The target, a bacterial VOC domain-containing protein: MREDGKIDYIEWPGGDLPATKAFYSAAFGWTFADYGPDYVAFEGQGTDGGFAKPQEGSSDRPLVILYAHDLEAMLDKVTAAGGVITAPIFSFPGGRRFHFTDPSGNELGVWSATGVE

The starting antibody Fv: VH: EVQLVESGGGVVQPGRSLRLSCAASGFISRFDLSHWVRQAPGKGLEWVAVISREGDNKYYADSVKGRFTISRDNSKSTLYLQMNNLRAEDTAVYYCARSNFLLGMRSKRGHLYIPYWGQGTLVTVSS VL: QSVLTQPPSVSAAPGQKVTISCSGSSSNIGGNYVSWYQQLPGTAPKLLIYDNSKRPSGIPDRFSGSKSGTSATLGITGLQTGDEADYYCGTWDNSRFQFVFGGGTKLTVL

Co-folded model of the target and the binder:
Amino acid sequence: MREDGKIDYIEWPGGDLPATKAFYSAAFGWTFADYGPDYVAFEGQGTDGGFAKPQEGSSDRPLVILYAHDLEAMLDKVTAAGGVITAPIFSFPGGRRFHFTDPSGNELGVWSATGVE
Amino acid sequence: EVQLVESGGGVVQPGRSLRLSCAASGFISRFDLSHWVRQAPGKGLEWVAVISREGDNKYYADSVKGRFTISRDNSKSTLYLQMNNLRAEDTAVYYCARSNFLLGMRSKRGHLYIPYWGQGTLVTVSS
Amino acid sequence: QSVLTQPPSVSAAPGQKVTISCSGSSSNIGGNYVSWYQQLPGTAPKLLIYDNSKRPSGIPDRFSGSKSGTSATLGITGLQTGDEADYYCGTWDNSRFQFVFGGGTKLTVL
């Protein structure tokens, strides 16, 4: 559900995607959609998310993505609260996103399905 | 593994309509982007249209705007292309294809590539 | 006309190296990651390179990709007769809100 300021997606680092899929399927009954050999997606496990094979410069932490209807307004709120913008708003098919660092040094993203048209 | 199977191709006269279908296996990610890409005989690839899983984002190539409509039925895992007012230049093999618009969320730039393709279905528009 | 420009053909002998160029603009290659697709005769396209330079699992390391400014390059070393195919670059275009392909390059292995 797309609600302002709530967690909407989590991307985990995944080293061996066939083994990762097998583990979560066997242990927890998860199912996956493949998006190429280097990404698998899951949904409905308390949140939606994906596992991405490590890439150059990838963090070894999960990446949490929040949602906002008004991405510009949310960027202003994040900045005013002391967040540091690490990627200004950029477009991609189906949405827009920015990234920021919280005061603890965690990197997060905020995305919106609006403002693309 | 994702498998994509197109159907509905055939021979039609100019000005007529045709509807293509694409059946997909497995569940569809919340951030799925489903595409139609076509290839006229002896020519290159031409991207045609894309739709998000919820259908709230649809984009079309200029050559088909106003004539083609992309849609999907998620309960049947099926993608559609409604092609109206067909022209000779619409003759092509039509591929369905699949991507996810949040692939590589750690990327700070636009990130789209198309890892899965169907086998294609031929549409011939001739008198 | 393709939004992205590729040479219509290239050729080389088995064992040799070729490069295939792909030229675009700031709204496509300059602002977005580039992918490459191989299309063997009579088959559907297959993802060959993504994110400018990454190979999906199963693609040999003799295939490589790079990007500089508004141009991208596919490199193929150790050419084999089985590499004879059409090759396409592709990327998202921020100003058109469309995915765009190059016109394709036919590789002939002589």

The site included an aromatic strand region around Tyr35 and Tyr39, with acidic Asp38 in the turn between them, and a nonpolar patch around Phe92, Pro93 and Trp111. Target residues carry no prefix, while antibody residues are marked H: (heavy) or L: (light) and numbered sequentially along each chain. All structures and binding outcomes here were predicted, not measured. Each step was compared with the best design so far, called the reference.

## Step 1: H:Gly110

With H:Gly110→Asn in CDR-H3, the design ranked about level with the start. Glycine had only grazed Phe90 and Ser91, and asparagine made similarly faint contact with Phe92 and Pro93. A polar amide probably had little to offer this nonpolar patch, and it was not kept.

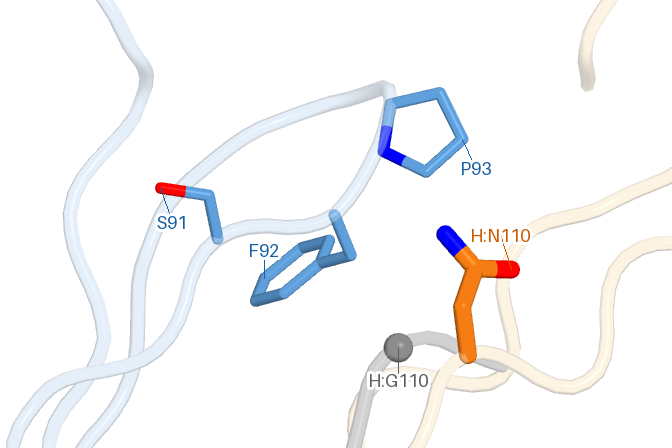
H:Gly110→Asn near Ser91, Phe92 and Pro93, with the old side chain gray, the new one orange and target residues blue. Each close-up shows one of several predicted models, with close polar atoms joined by dashes; the text counts only contacts that most of the models share.

## Step 2: H:Ser29

The CDR-H1 replacement H:Ser29→Ile was expected to reduce affinity and was dropped. Serine had rested against Tyr35 and hydrogen-bonded to it through the backbone. The variant could not be placed reliably, so crowding by the branched side chain was only a possible explanation.

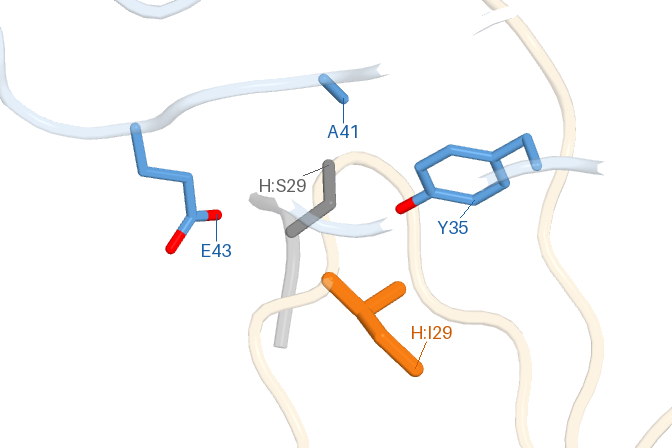
H:Ser29→Ile beside Tyr35, Ala41 and Glu43.

## Step 3: H:Gly104 and H:Arg109

H:Gly104→Phe/H:Arg109→Gln, both in CDR-H3, left predicted affinity about unchanged. The phenyl ring reached Asp38, Tyr39, Ala52 and Gln55, where glycine had made little contact, while glutamine gave up arginine's light touch on Phe90. Losses elsewhere, including the H:Ser29 hydrogen bond to Tyr35, may have offset the new packing. The reference stayed.

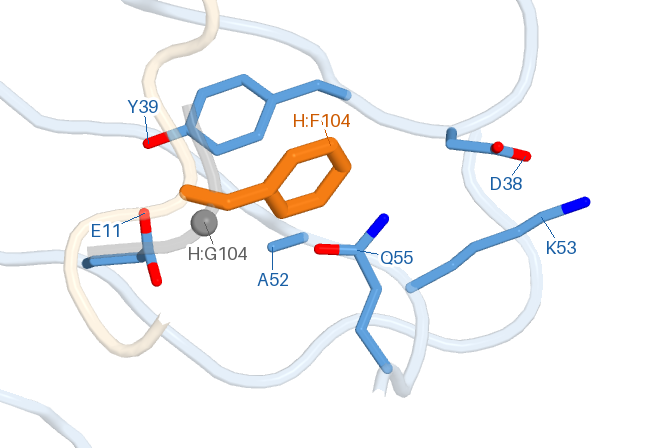
H:Gly104→Phe with Asp38, Tyr39, Ala52 and Gln55.

## Step 4: H:Ser99 and L:Tyr50

H:Ser99→Ala/L:Tyr50→Trp made no clear difference to the ranking and was set aside. In CDR-H3, alanine skimmed Tyr35 as serine had. In the light framework, tryptophan lay against Gln55 but lost tyrosine's packing and hydrogen bond with Asp38, apparently trading one interaction for another.

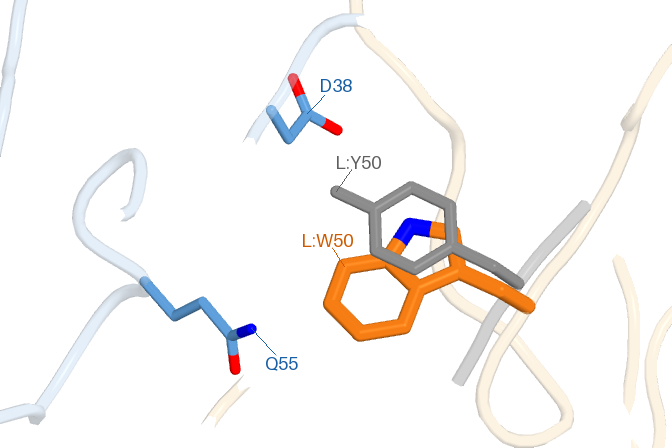
L:Tyr50→Trp near Asp38 and Gln55.

## Step 5: H:Gly110

The H:Gly110→Pro variant was predicted to bind more tightly and became the reference. Proline packed against Phe92, which neither glycine nor asparagine had done, although nearby loop residues lost some contacts. Its nonpolar ring probably suited the aromatic surface, and it may also have stiffened the long CDR-H3.

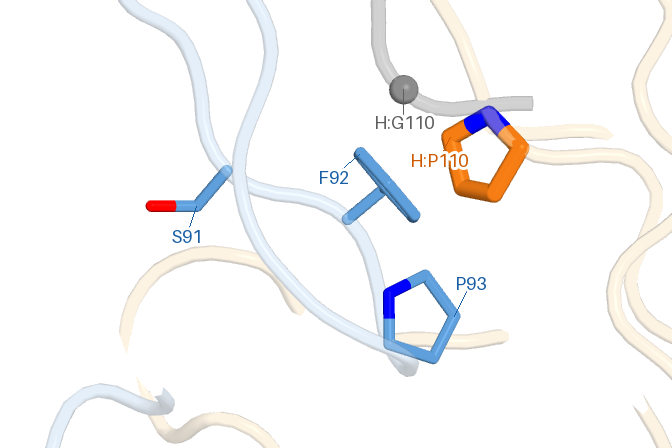
H:Gly110→Pro beside Ser91, Phe92 and Pro93.

## Step 6: H:Asp56 and H:Gly104

After H:Asp56→Glu/H:Gly104→Lys, the modelled interface was neither better nor worse. Glutamate preserved the CDR-H2 salt bridge to Arg2, and lysine added one to Asp38 that glycine could not make. Pairing charges means stripping water from them, which may have cancelled the benefit. Neither replacement was retained.

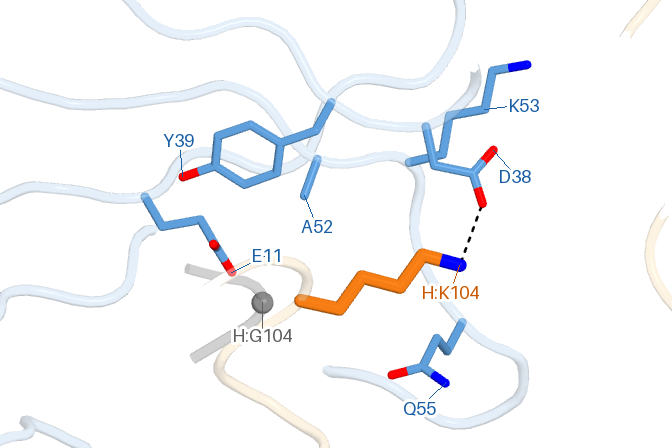
H:Gly104→Lys with Glu11, Asp38, Tyr39 and Gln55.

## Step 7: H:Phe101 and H:Leu103

The CDR-H3 pair H:Phe101→Pro/H:Leu103→Phe ranked alongside the reference and was not adopted. H:Phe101 had lain against Phe92, Gly94 and Trp111, whereas proline met Tyr35 and Tyr39. The new H:Phe103 exchanged leucine's contact with Tyr9 for Tyr39, Ile65 and Arg97. The loop seemed to redistribute its packing without a net gain.

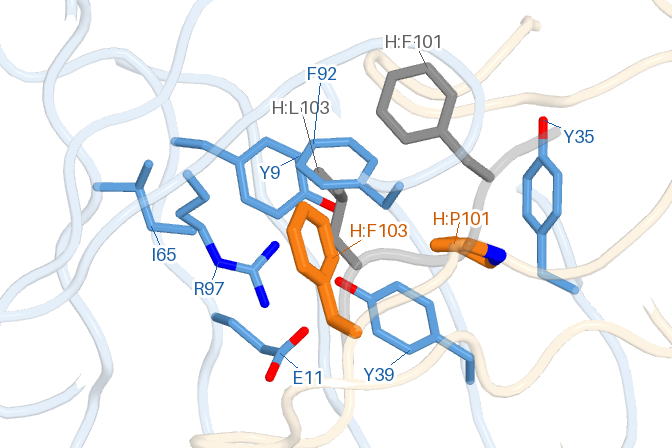
H:Phe101→Pro/H:Leu103→Phe among Tyr35, Tyr39, Ile65, Phe92 and Arg97.

## Step 8: H:Lys108 and L:Lys54

H:Lys108→Pro/L:Lys54→Asn was expected to leave affinity much as it was, so the reference stood. In CDR-H3, proline leaned on Phe90 where lysine had met Ala87. In CDR-L2, neutral asparagine forfeited a salt bridge to Asp38. The two effects may have balanced, or both may have been small.

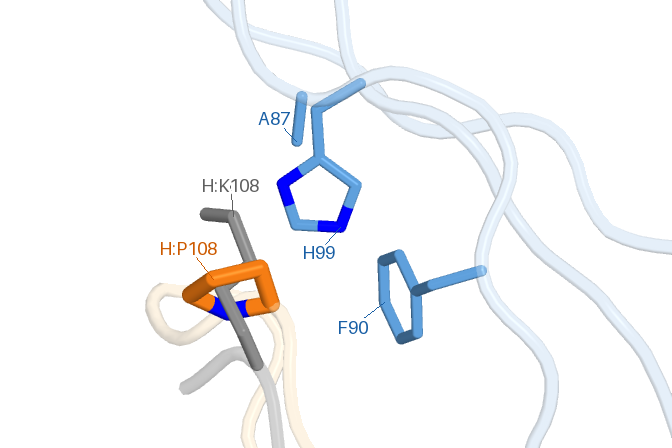
H:Lys108→Pro near Ala87, Phe90 and His99.

## Step 9: L:Trp92

With L:Trp92→Phe in CDR-L3, the modelled interface improved, and the replacement was carried forward. Both rings sat against Pro93, so that contact alone did not explain the gain. The smaller ring may have let CDR-H3 settle, since H:Phe101 now reached Pro93 and H:Tyr113 reached Pro37.

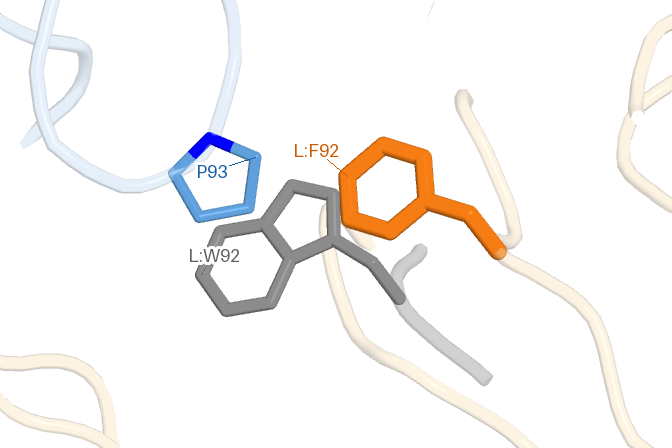
L:Trp92→Phe next to Pro93.

## Step 10: H:Phe101 and H:Leu102

H:Phe101→Trp/H:Leu102→Ile was expected to enhance affinity and gave the new reference. Tryptophan kept Phe92 and Gly94, released Pro93, and added Gly95 and Trp111. Isoleucine packed against Tyr39 and Arg97, where leucine had met Tyr9. The broader indole and the differently branched aliphatic chain plausibly fitted better, but neither was tried alone, so the credit belonged to the pair.

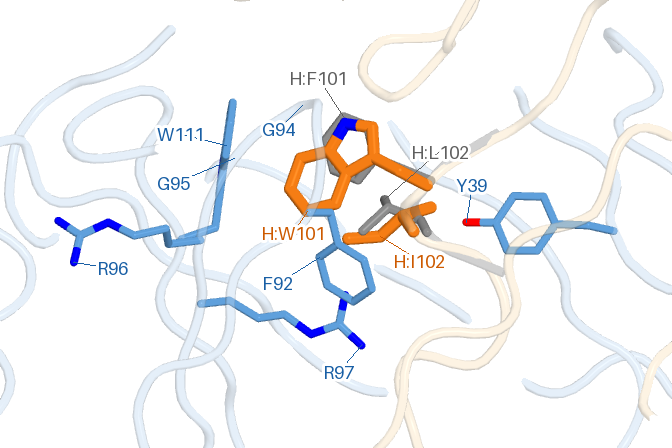
H:Phe101→Trp/H:Leu102→Ile among Tyr39, Phe92, Gly94, Gly95, Arg97 and Trp111.

## Step 11: H:Ser29 and H:Lys58

The H:Ser29→Thr/H:Lys58→Ile variant was expected to be a far weaker binder and was discarded. Threonine kept serine's contacts, added a hydrogen bond to Tyr35, and reached Ala41 and Glu43. Position H:58, in CDR-H2, had no lasting target contact before or after. Elsewhere, H:Arg30 lost Tyr9, H:Glu54 lost Arg2 and H:Trp101 lost Gly95, suggesting that the local gains came with a wider disturbance.

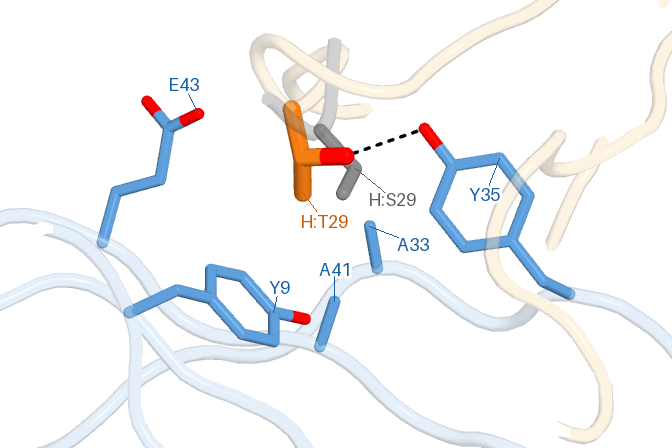
H:Ser29→Thr with Tyr35, Ala41 and Glu43.

## Step 12: H:Lys58 and H:Leu103

H:Lys58→Ile/H:Leu103→Met ranked worse and was not kept. Methionine touched Ile65 in place of leucine's Tyr39, and H:Trp101 again lost Gly95. Position H:58 still did not engage the target, but the paired change meant that methionine could not be singled out as the cause.

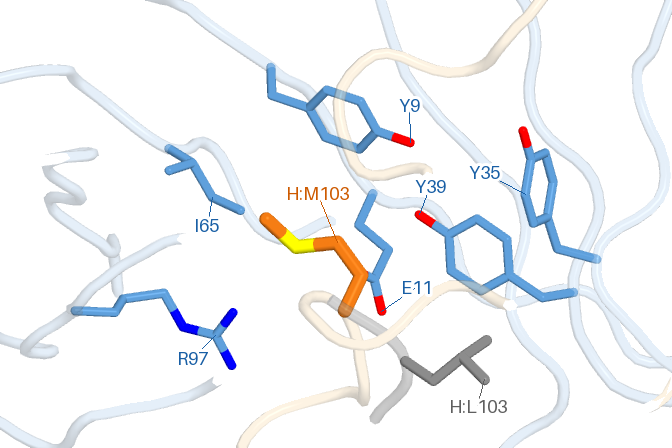
H:Leu103→Met near Tyr39, Ile65 and Arg97.

## Step 13: H:Lys58 and H:Asn100

For H:Lys58→Ile/H:Asn100→Tyr, predicted binding held about steady, and the reference remained. In CDR-H3, tyrosine rested on Tyr35 as asparagine had, but the antibody shifted on the target. H:Phe27 left Phe32 and Phe42 while H:Leu103 gained Phe92, in what looked like an even exchange.

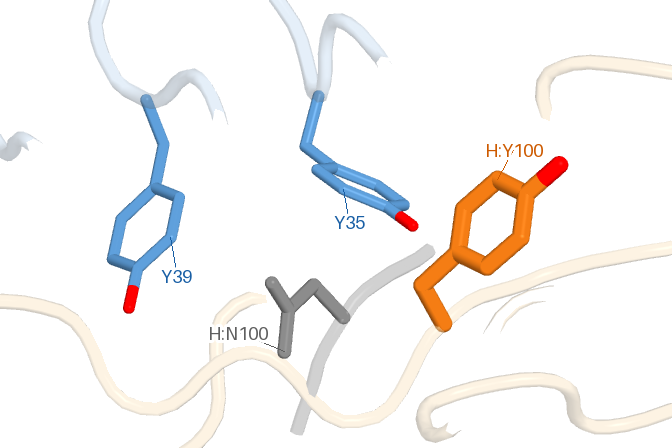
H:Asn100→Tyr beside Tyr35 and Tyr39.

## Step 14: H:Lys58

With H:Lys58→Ile alone, the modelled interface deteriorated, so lysine stayed. Neither side chain held the target, and only the packing of H:Glu54 on Arg2 was lost, hinting at an indirect effect on CDR-H2. This penalty could account for step 12. It also suggested that threonine had added harm in step 11, and that tyrosine had compensated in step 13.

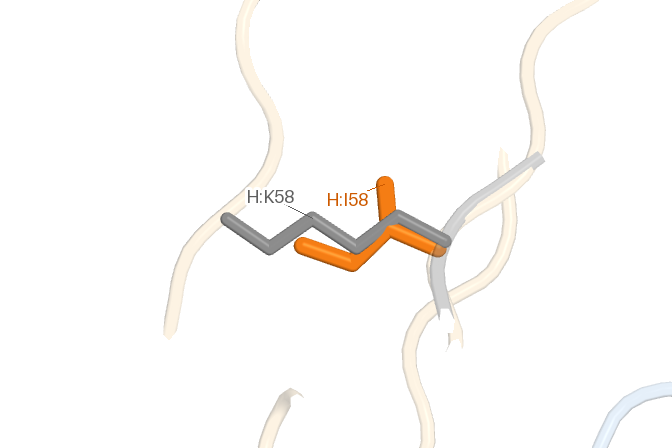
H:Lys58→Ile, with no target residue near enough to be drawn.

## Step 15: H:Asn57

The CDR-H2 variant H:Asn57→Leu was predicted to bind far more weakly and was rejected. Asparagine had hydrogen-bonded to the Ala113 backbone and packed against Val116. Leucine moved onto Pro93 and Gly94, while H:Tyr59 lost Pro93. The new nonpolar contact apparently could not replace a well-placed amide.

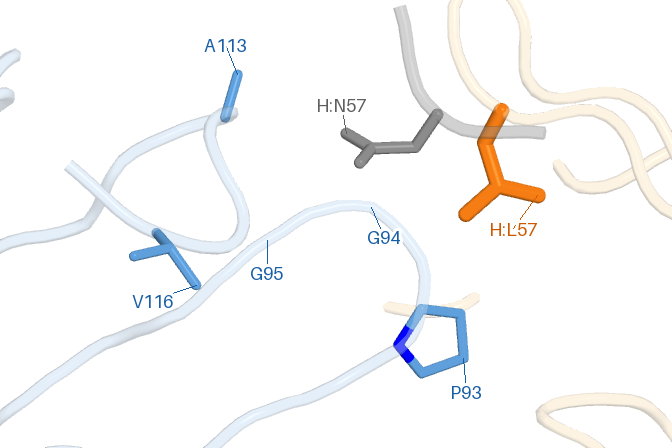
H:Asn57→Leu with Pro93, Gly94, Ala113 and Val116.

## The resulting design

The best design overall was: VH: EVQLVESGGGVVQPGRSLRLSCAASGFISRFDLSHWVRQAPGKGLEWVAVISREGDNKYYADSVKGRFTISRDNSKSTLYLQMNNLRAEDTAVYYCARSNWILGMRSKRPHLYIPYWGQGTLVTVSS VL: QSVLTQPPSVSAAPGQKVTISCSGSSSNIGGNYVSWYQQLPGTAPKLLIYDNSKRPSGIPDRFSGSKSGTSATLGITGLQTGDEADYYCGTFDNSRFQFVFGGGTKLTVL

It carried H:Phe101→Trp/H:Leu102→Ile/H:Gly110→Pro/L:Trp92→Phe and ranked far better than the start. Its interface was predicted with moderate confidence.

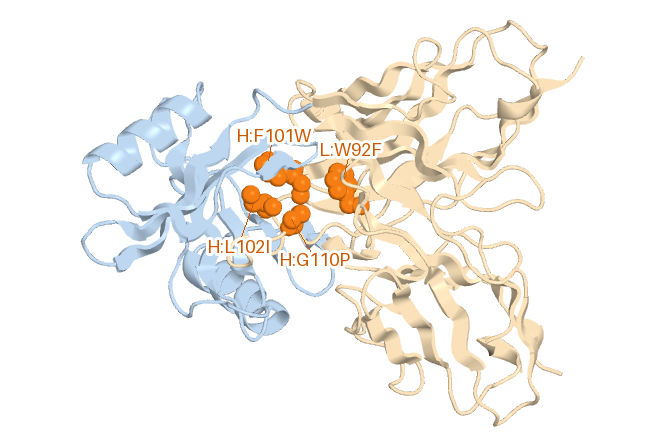
The final complex, with the target pale blue, the antibody pale orange and side chains that differ from the start as orange spheres.

## What the target favored

The predictions favored well-fitted nonpolar side chains around the target's Phe92, Pro93 and Trp111: proline at H:110, phenylalanine rather than tryptophan at L:92, and tryptophan at H:101 together with isoleucine at H:102, which faced Tyr39 and Arg97. A second center was Tyr35, surrounded by H:Ser29, H:Asp32, H:Arg98, H:Asn100 and H:Tyr116. Polar partners completed the interface, with the H:Asn57 amide on the Ala113 backbone, H:Arg30 on Asp8 and Asp48, an acid at H:56 on Arg2, H:Arg106 on Glu107, and L:Tyr50 and L:Lys54 on Asp38.

Variants adding bulk or charge at H:104 brought no predicted gain. The predictions argued against β-branched side chains at H:29, leucine in place of H:Asn57, and isoleucine in place of H:Lys58, even though that lysine made no lasting contact with the target.